# Mutating a minibinder against the bactofilin CcmA

The target was CcmA, a bactofilin-family protein from Bacteroidota.

Target sequence: MFTQEKRSKFSSEGSKDQNKIAQGTKIIGNLEAKGCFRIDGIVEGNVKTPGKVVIGKDGFIKGYLECENADIEGKFIGKLLIKNTLSLRSTALIEGEAIVAKLTVEPGATFNATCSMKGGVKTINNERGGQEQTQKGKEKSA

Starting minibinder: GPPGEEVVFPASFNSITEALDYIAERYKDKDFVMNINLKPDGGIIDVIVYEPDKPEPEIYRYTLRKLKNGDWLLRRQ

In silico complex, binder last:
């Protein structure tokens, strides 16, 4: 029973399993797993894993994606919550909202979303309201 | 016009990622989000900054354009 016995020293977790949604498949609902996902079909709903998600060129997720790292060649519409890196390949098309720690973008990608980079812009105390604001082009030119 | 003493802020980067990282670093001490609209040859990045004493956010618009040599030119409006 200790097939892996050694391990556990901290081993890696769930990362060895990959859940593939083949091209031509459409799922309406929620996908949750401990392992990674490879999406080459269509998912309408929520996808959640502590692992990696890859959306292939013909893949499409509409709804919500929460994962550690995502690598997208295909299409996503909705809300992305990526705990570390969101990588957009040249054919990617993303619309909606994204919360990521790091965003990488290959030339050619289409990315139309509001993006919050929590890892790089951790503002713990967000104090909005009550203060002097704003004008377009806050910076003064020389 | 004259009241628009806006600074043209051209900066050249090897990649879109580096341009976005530059913007994120520039606003790292602010509460901000980026509204990003990118297409294959460039796009628009609006940095929306929320400040505690202001009822409306400030919006800073950047344009990103691909150059002939493959680099990316970032301008501030």

All structures and outcomes here were predicted by computation, and none was checked at the bench.

## 1. I36T and E51Q

Binder I36, in strand 2, packed against target F111 and paired its backbone with target A113, while loop residue E51 had no steady contact. Predicted affinity fell sharply. The mutant could not be placed reliably, possibly because the smaller, more polar threonine covered F111 poorly, though E51Q may have contributed.

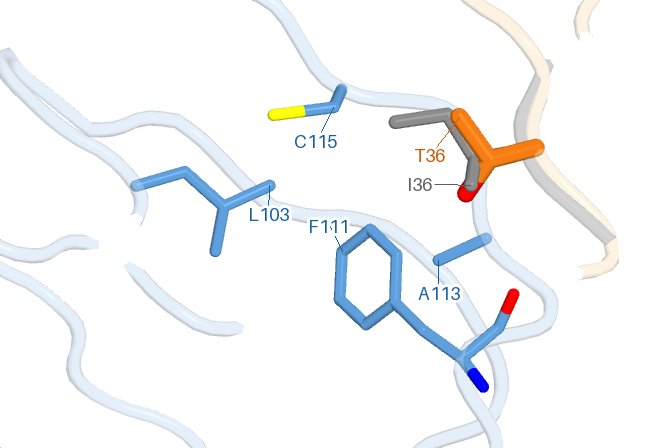
I36T beside target L103, F111, A113 and C115, with the old side chain gray, the new one orange and target residues blue. The close-ups each come from a single predicted structure, whose polar contacts are dashed; a bond that most other predictions lack is treated as absent in the text.

## 2. N35E and E51K

In the parent, still the starting design, N35 of strand 2 grazed target A113 and T114, and E51 had no lasting partner. The pair was computed to be unfavorable. No dependable pose emerged, so the contacts could not show which charge change mattered.

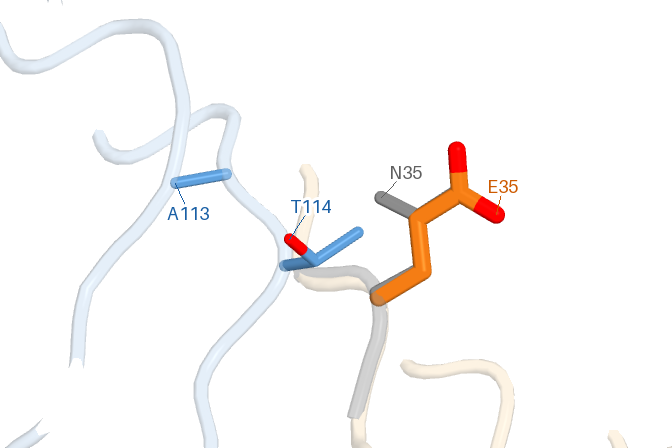
N35E near target A113 and T114.

## 3. V33F and N35A

On binder strand 2, V33 rested against target S116, and N35 brushed target A113 and T114. Predicted affinity rose, and this mutant became the parent.

In a shifted pose, F33 packed against target T114 and S116, while A35 remained peripheral. Target N112 lost its hydrogen bond to binder N37 and gained one to the backbone of binder L38. Either mutation could have helped, perhaps by changing how the strand settled against the target.

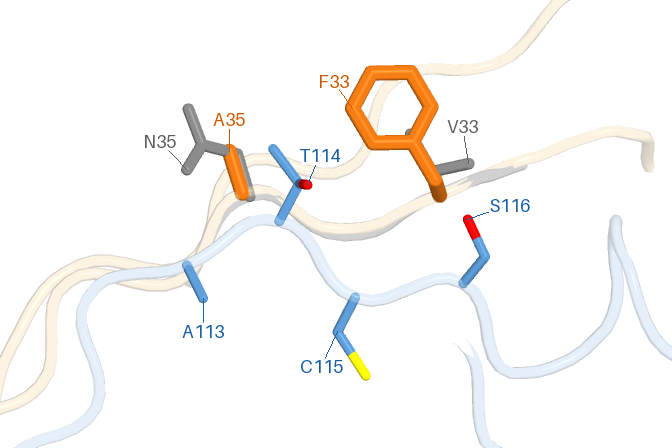
V33F and N35A alongside target A113 through S116.

## 4. P10Q and P40S

Of these two binder loop prolines, P10 had no stable target contact and P40 sat against target G108. Replacing them was predicted to impair binding severely. The complex became uncertain. Proline restricts the backbone, so either loop may have loosened, and serine also offered G108 less nonpolar surface.

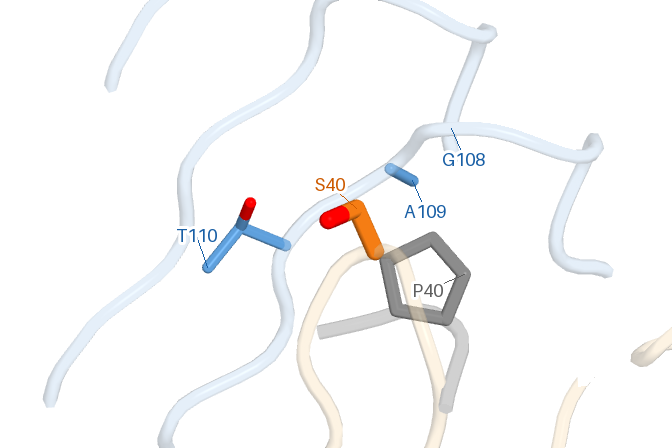
P40S by target G108, A109 and T110.

## 5. K28M and F32V

Binder K28 lay in a loop without a regular partner, and F32 of strand 2 only skimmed target K118. Predicted affinity decreased greatly. No convincing binding mode remained, a loss that such sparse original contacts did not explain.

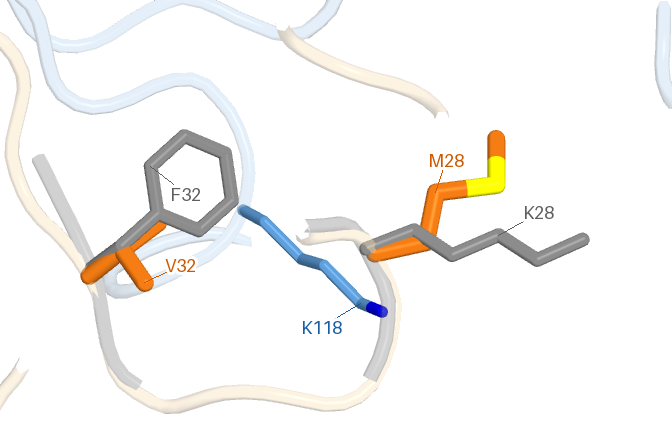
F32V and K28M, shown with target K118.

## 6. L20M and F33N

L20 in binder helix 1 packed against target L103, while F33 covered target T114 and S116. The combination was computed to be strongly unfavorable, and it left the pose unresolved. Flexible methionine may have fitted L103 less well, or asparagine, a poor strand former, may have weakened strand 2.

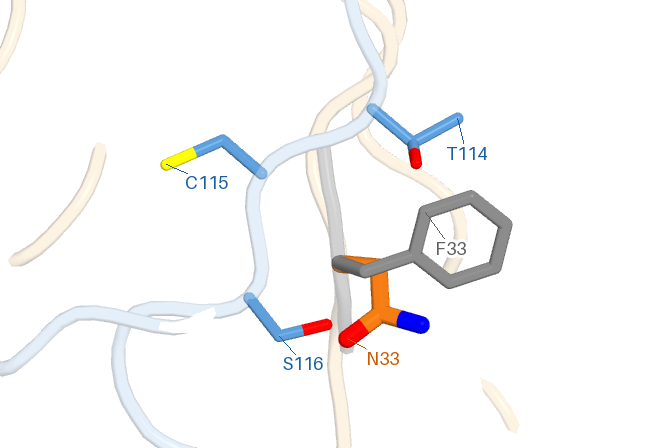
F33N opposite target T114, C115 and S116.

## 7. N37Q and L38M

On binder strand 2, N37 lightly touched target F111 and N112. Its neighbor L38 packed against F111 and used its backbone to hydrogen-bond with both. Predicted affinity fell steeply. The mutant had no trustworthy placement, suggesting that one or both longer side chains disturbed the strand pairing.

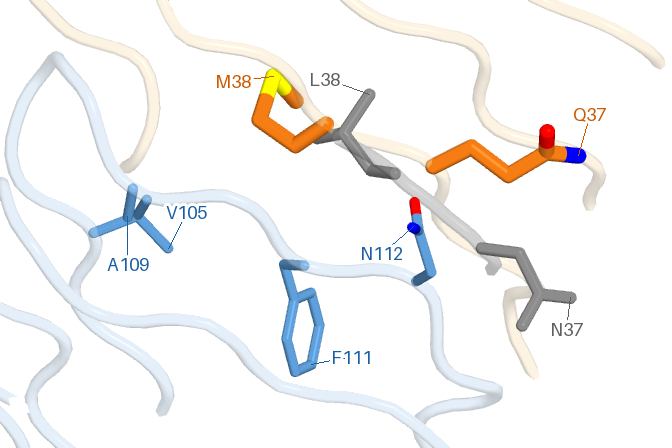
L38M and N37Q with target V105, A109, F111 and N112.

## 8. D31L and D71F

Neither binder aspartate, D31 in strand 2 or D71 in strand 5, engaged the target consistently. These mutations were predicted to impair binding greatly. The pose shifted, with L31 just reaching target V121 and F71 finding no partner. Exchanging charges for hydrophobic groups that the target hardly buried was a plausible cost.

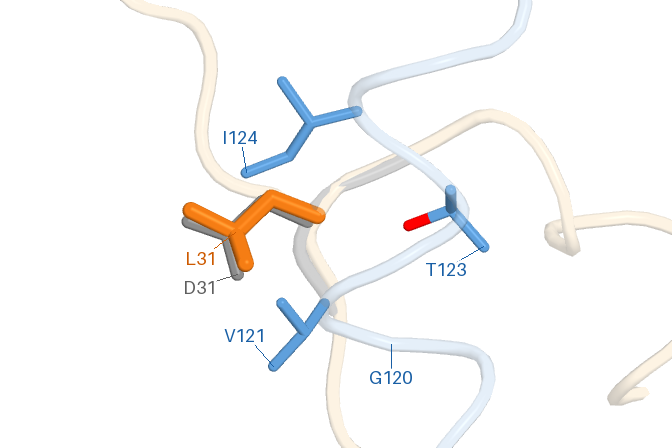
D31L near target G120, V121, T123 and I124.

## 9. A11L and I16T

Binder loop residue A11 lacked a steady contact, whereas I16 in helix 1 leaned on target V105. A large decrease in predicted affinity followed. The binder's position became unclear. Threonine may have weakened the hydrophobic contact with V105, although the added bulk of L11 could also have hurt.

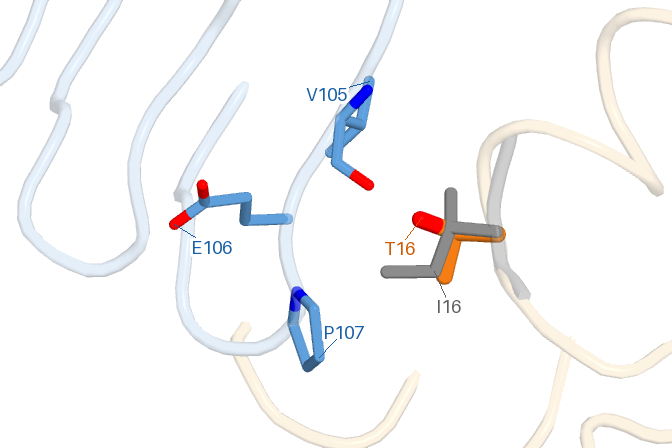
I16T next to target V105, E106 and P107.

## 10. F32Y and F33V

In the parent's strand 2, F32 grazed target K118 and F33 lay across target T114 and S116. Predicted affinity decreased. The pose moved, Y32 made a backbone hydrogen bond with K118, and V33 only brushed target C115 and S116. The new bond evidently did not guarantee a gain, and neither mutation could be blamed alone.

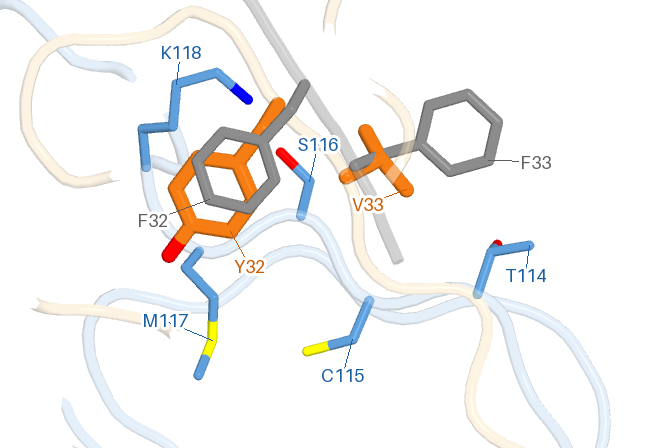
F33V and F32Y along target T114 through K118.

## 11. F13K and F33V

Binder F13, in the loop before helix 1, had no persistent contact, while F33 packed against target T114 and S116. Predicted affinity increased greatly, making this the new parent, with N35A retained and position 33 back to valine.

K13 lightly touched target V105, E106 and P107, and V33 skimmed target T114 through S116. Binder I16 gained packing against target P107. Lysine may have complemented the negative charge of E106, though no salt bridge appeared. Since mutant 10 also carried F33V, F13K looked the likelier source of the gain, but it was never tried alone.

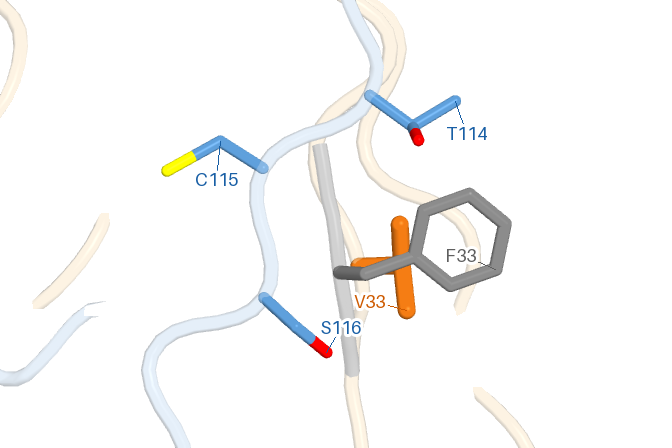
F33V facing target T114, C115 and S116.

## 12. I36M and P40V

Binder I36 packed against target F111 and paired with target A113, and P40 met target G108. Against the new parent, the changes were computed to be unfavorable. Both replacements kept those contacts, and M36 also reached target C115, but binder L38 lost its hydrogen bond to target N112. Altered shapes on either side of L38 may have nudged the strand out of line.

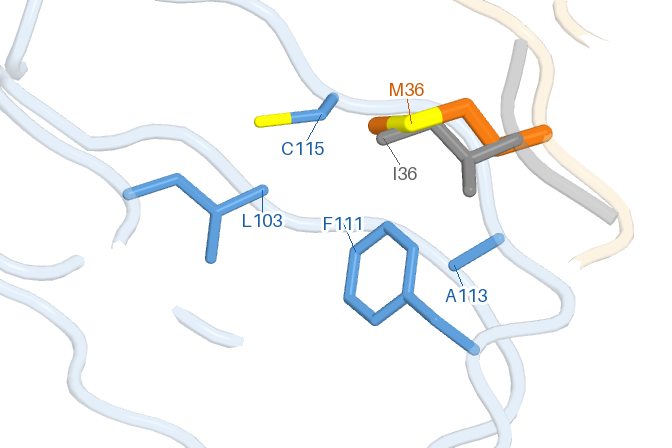
I36M among target L103, F111, A113 and C115.

## 13. T17N and I36E

T17 in binder helix 1 packed against target T104 and hydrogen-bonded to the backbone of target V105, while I36 engaged target F111 and A113. Predicted affinity fell by a wide margin, and no well-defined complex remained. Burying a carboxylate beside F111 was probably costly, and asparagine may not have reproduced threonine's bonding geometry.

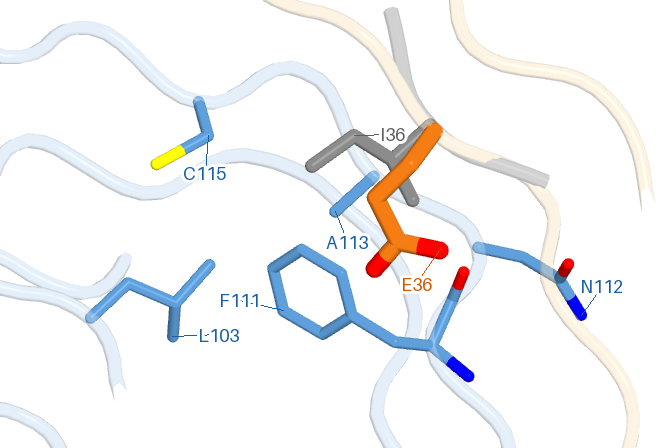
I36E with target L103, F111, N112, A113 and C115.

## 14. F32Y and P40I

Binder F32 now made glancing contact with target S116 and M117, and P40 still rested on target G108. The mutations were predicted to impair binding substantially. Y32 merely grazed M117, I40 traded its G108 packing for a faint touch on target T110, and binder L38 lost its bond to target N112. As in mutant 12, a branched residue seemed a poor substitute for proline, though F32Y may have shared the blame.

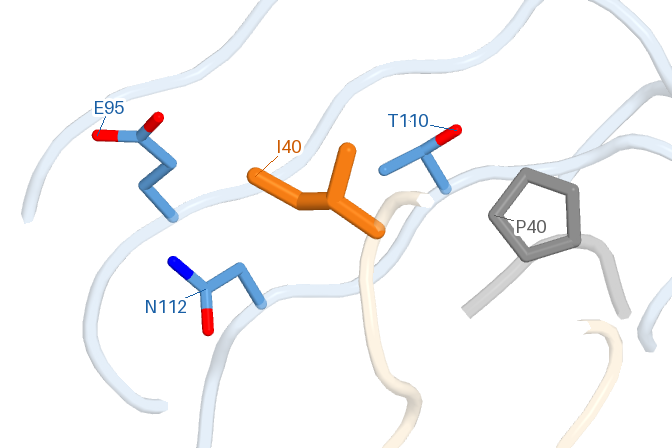
P40I near target E95, T110 and N112.

## 15. A24L and D31E

A24 in binder helix 1 scarcely reached target M117, and in this parent D31 formed a salt bridge with target K118. Predicted affinity was essentially unchanged, so the parent was kept. L24 packed against M117 and binder M34 gained packing on target C115, but E31 lost the salt bridge. The extra hydrophobic contact and the missing charge pair may have cancelled out.

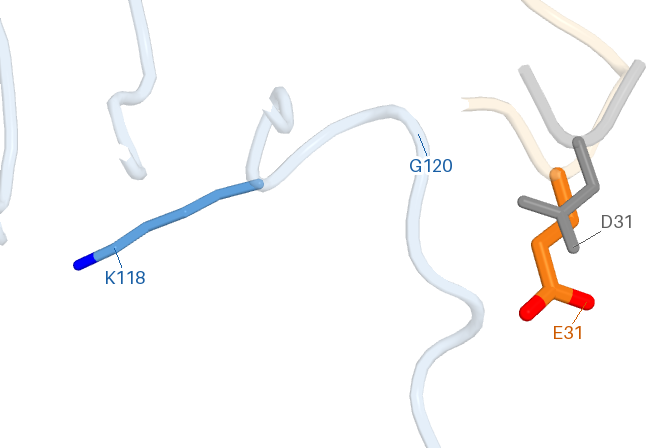
D31E beside target K118 and G120.

## 16. T17I and D31E

Binder T17 contacted target T104 and the backbone of target V105, while D31 paired with target K118. This mutant was computed to be highly unfavorable. It adopted a different pose, with I17 against target N19, K20 and F37, and E31 unpartnered. Isoleucine lacks threonine's hydroxyl, and D31E had been tolerated alongside A24L, so the lost hydrogen bond was the stronger suspect.

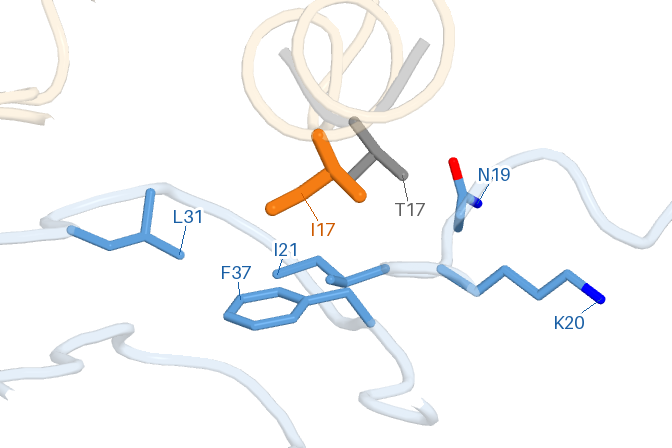
T17I with target N19, K20, I21, L31 and F37.

## 17. S12I and T17N

Binder loop residue S12 brushed target P107, and T17 held its contacts with target T104 and V105. Predicted affinity decreased sharply. No reliable arrangement was found. This again suggested a need for threonine's small, branched, hydrogen-bonding side chain, although every T17 mutation came with a second change.

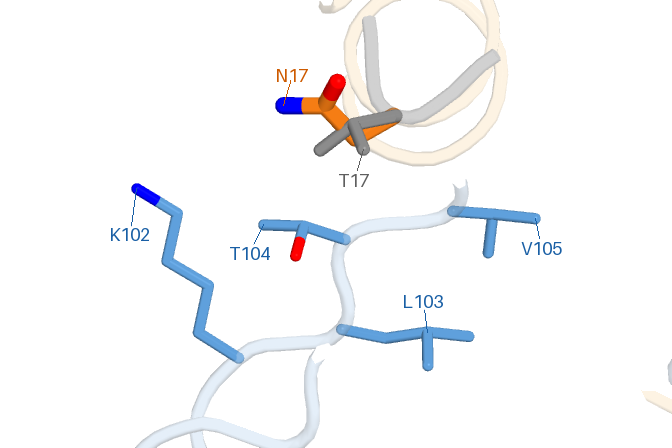
T17N alongside target K102 through V105.

## What the target wants from a binder

The best design was mutant 11. It differed from the start by F13K and N35A, with much higher predicted affinity and a confidently modelled interface.

Final sequence: GPPGEEVVFPASKNSITEALDYIAERYKDKDFVMAINLKPDGGIIDVIVYEPDKPEPEIYRYTLRKLKNGDWLLRRQ

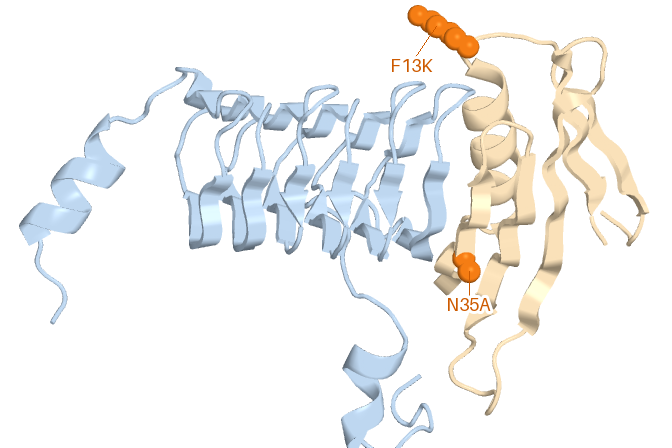
The final complex, with the target pale blue, the binder pale orange and the side chains changed by F13K and N35A as orange spheres.

The predictions favored strand pairing, with the backbones of binder M34, I36 and L38 bonded to target C115, A113 and F111, respectively. Hydrophobic side chains suited this strand, with M34 against target M117 and I36 against F111. Just beyond it, proline was preferred at binder position 40, over target G108.

On helix 1, the favored pattern was aliphatic I16 against target V105 and P107, L20 against target L103, and T17 hydrogen-bonded to the V105 backbone. Binder W72 also covered P107, and binder D21 and D31 formed salt bridges with target K102 and K118, though D21, M34 and W72 were never varied. At the rim, the predictions favored a design with lysine at binder position 13, near target E106, and alanine at 35.

Because the mutations came in pairs, the warnings are tentative. The predictions argued against polar replacements for binder I16 or I36, substitutions at T17 or P40, and added hydrophobic groups with little target surface to bury them.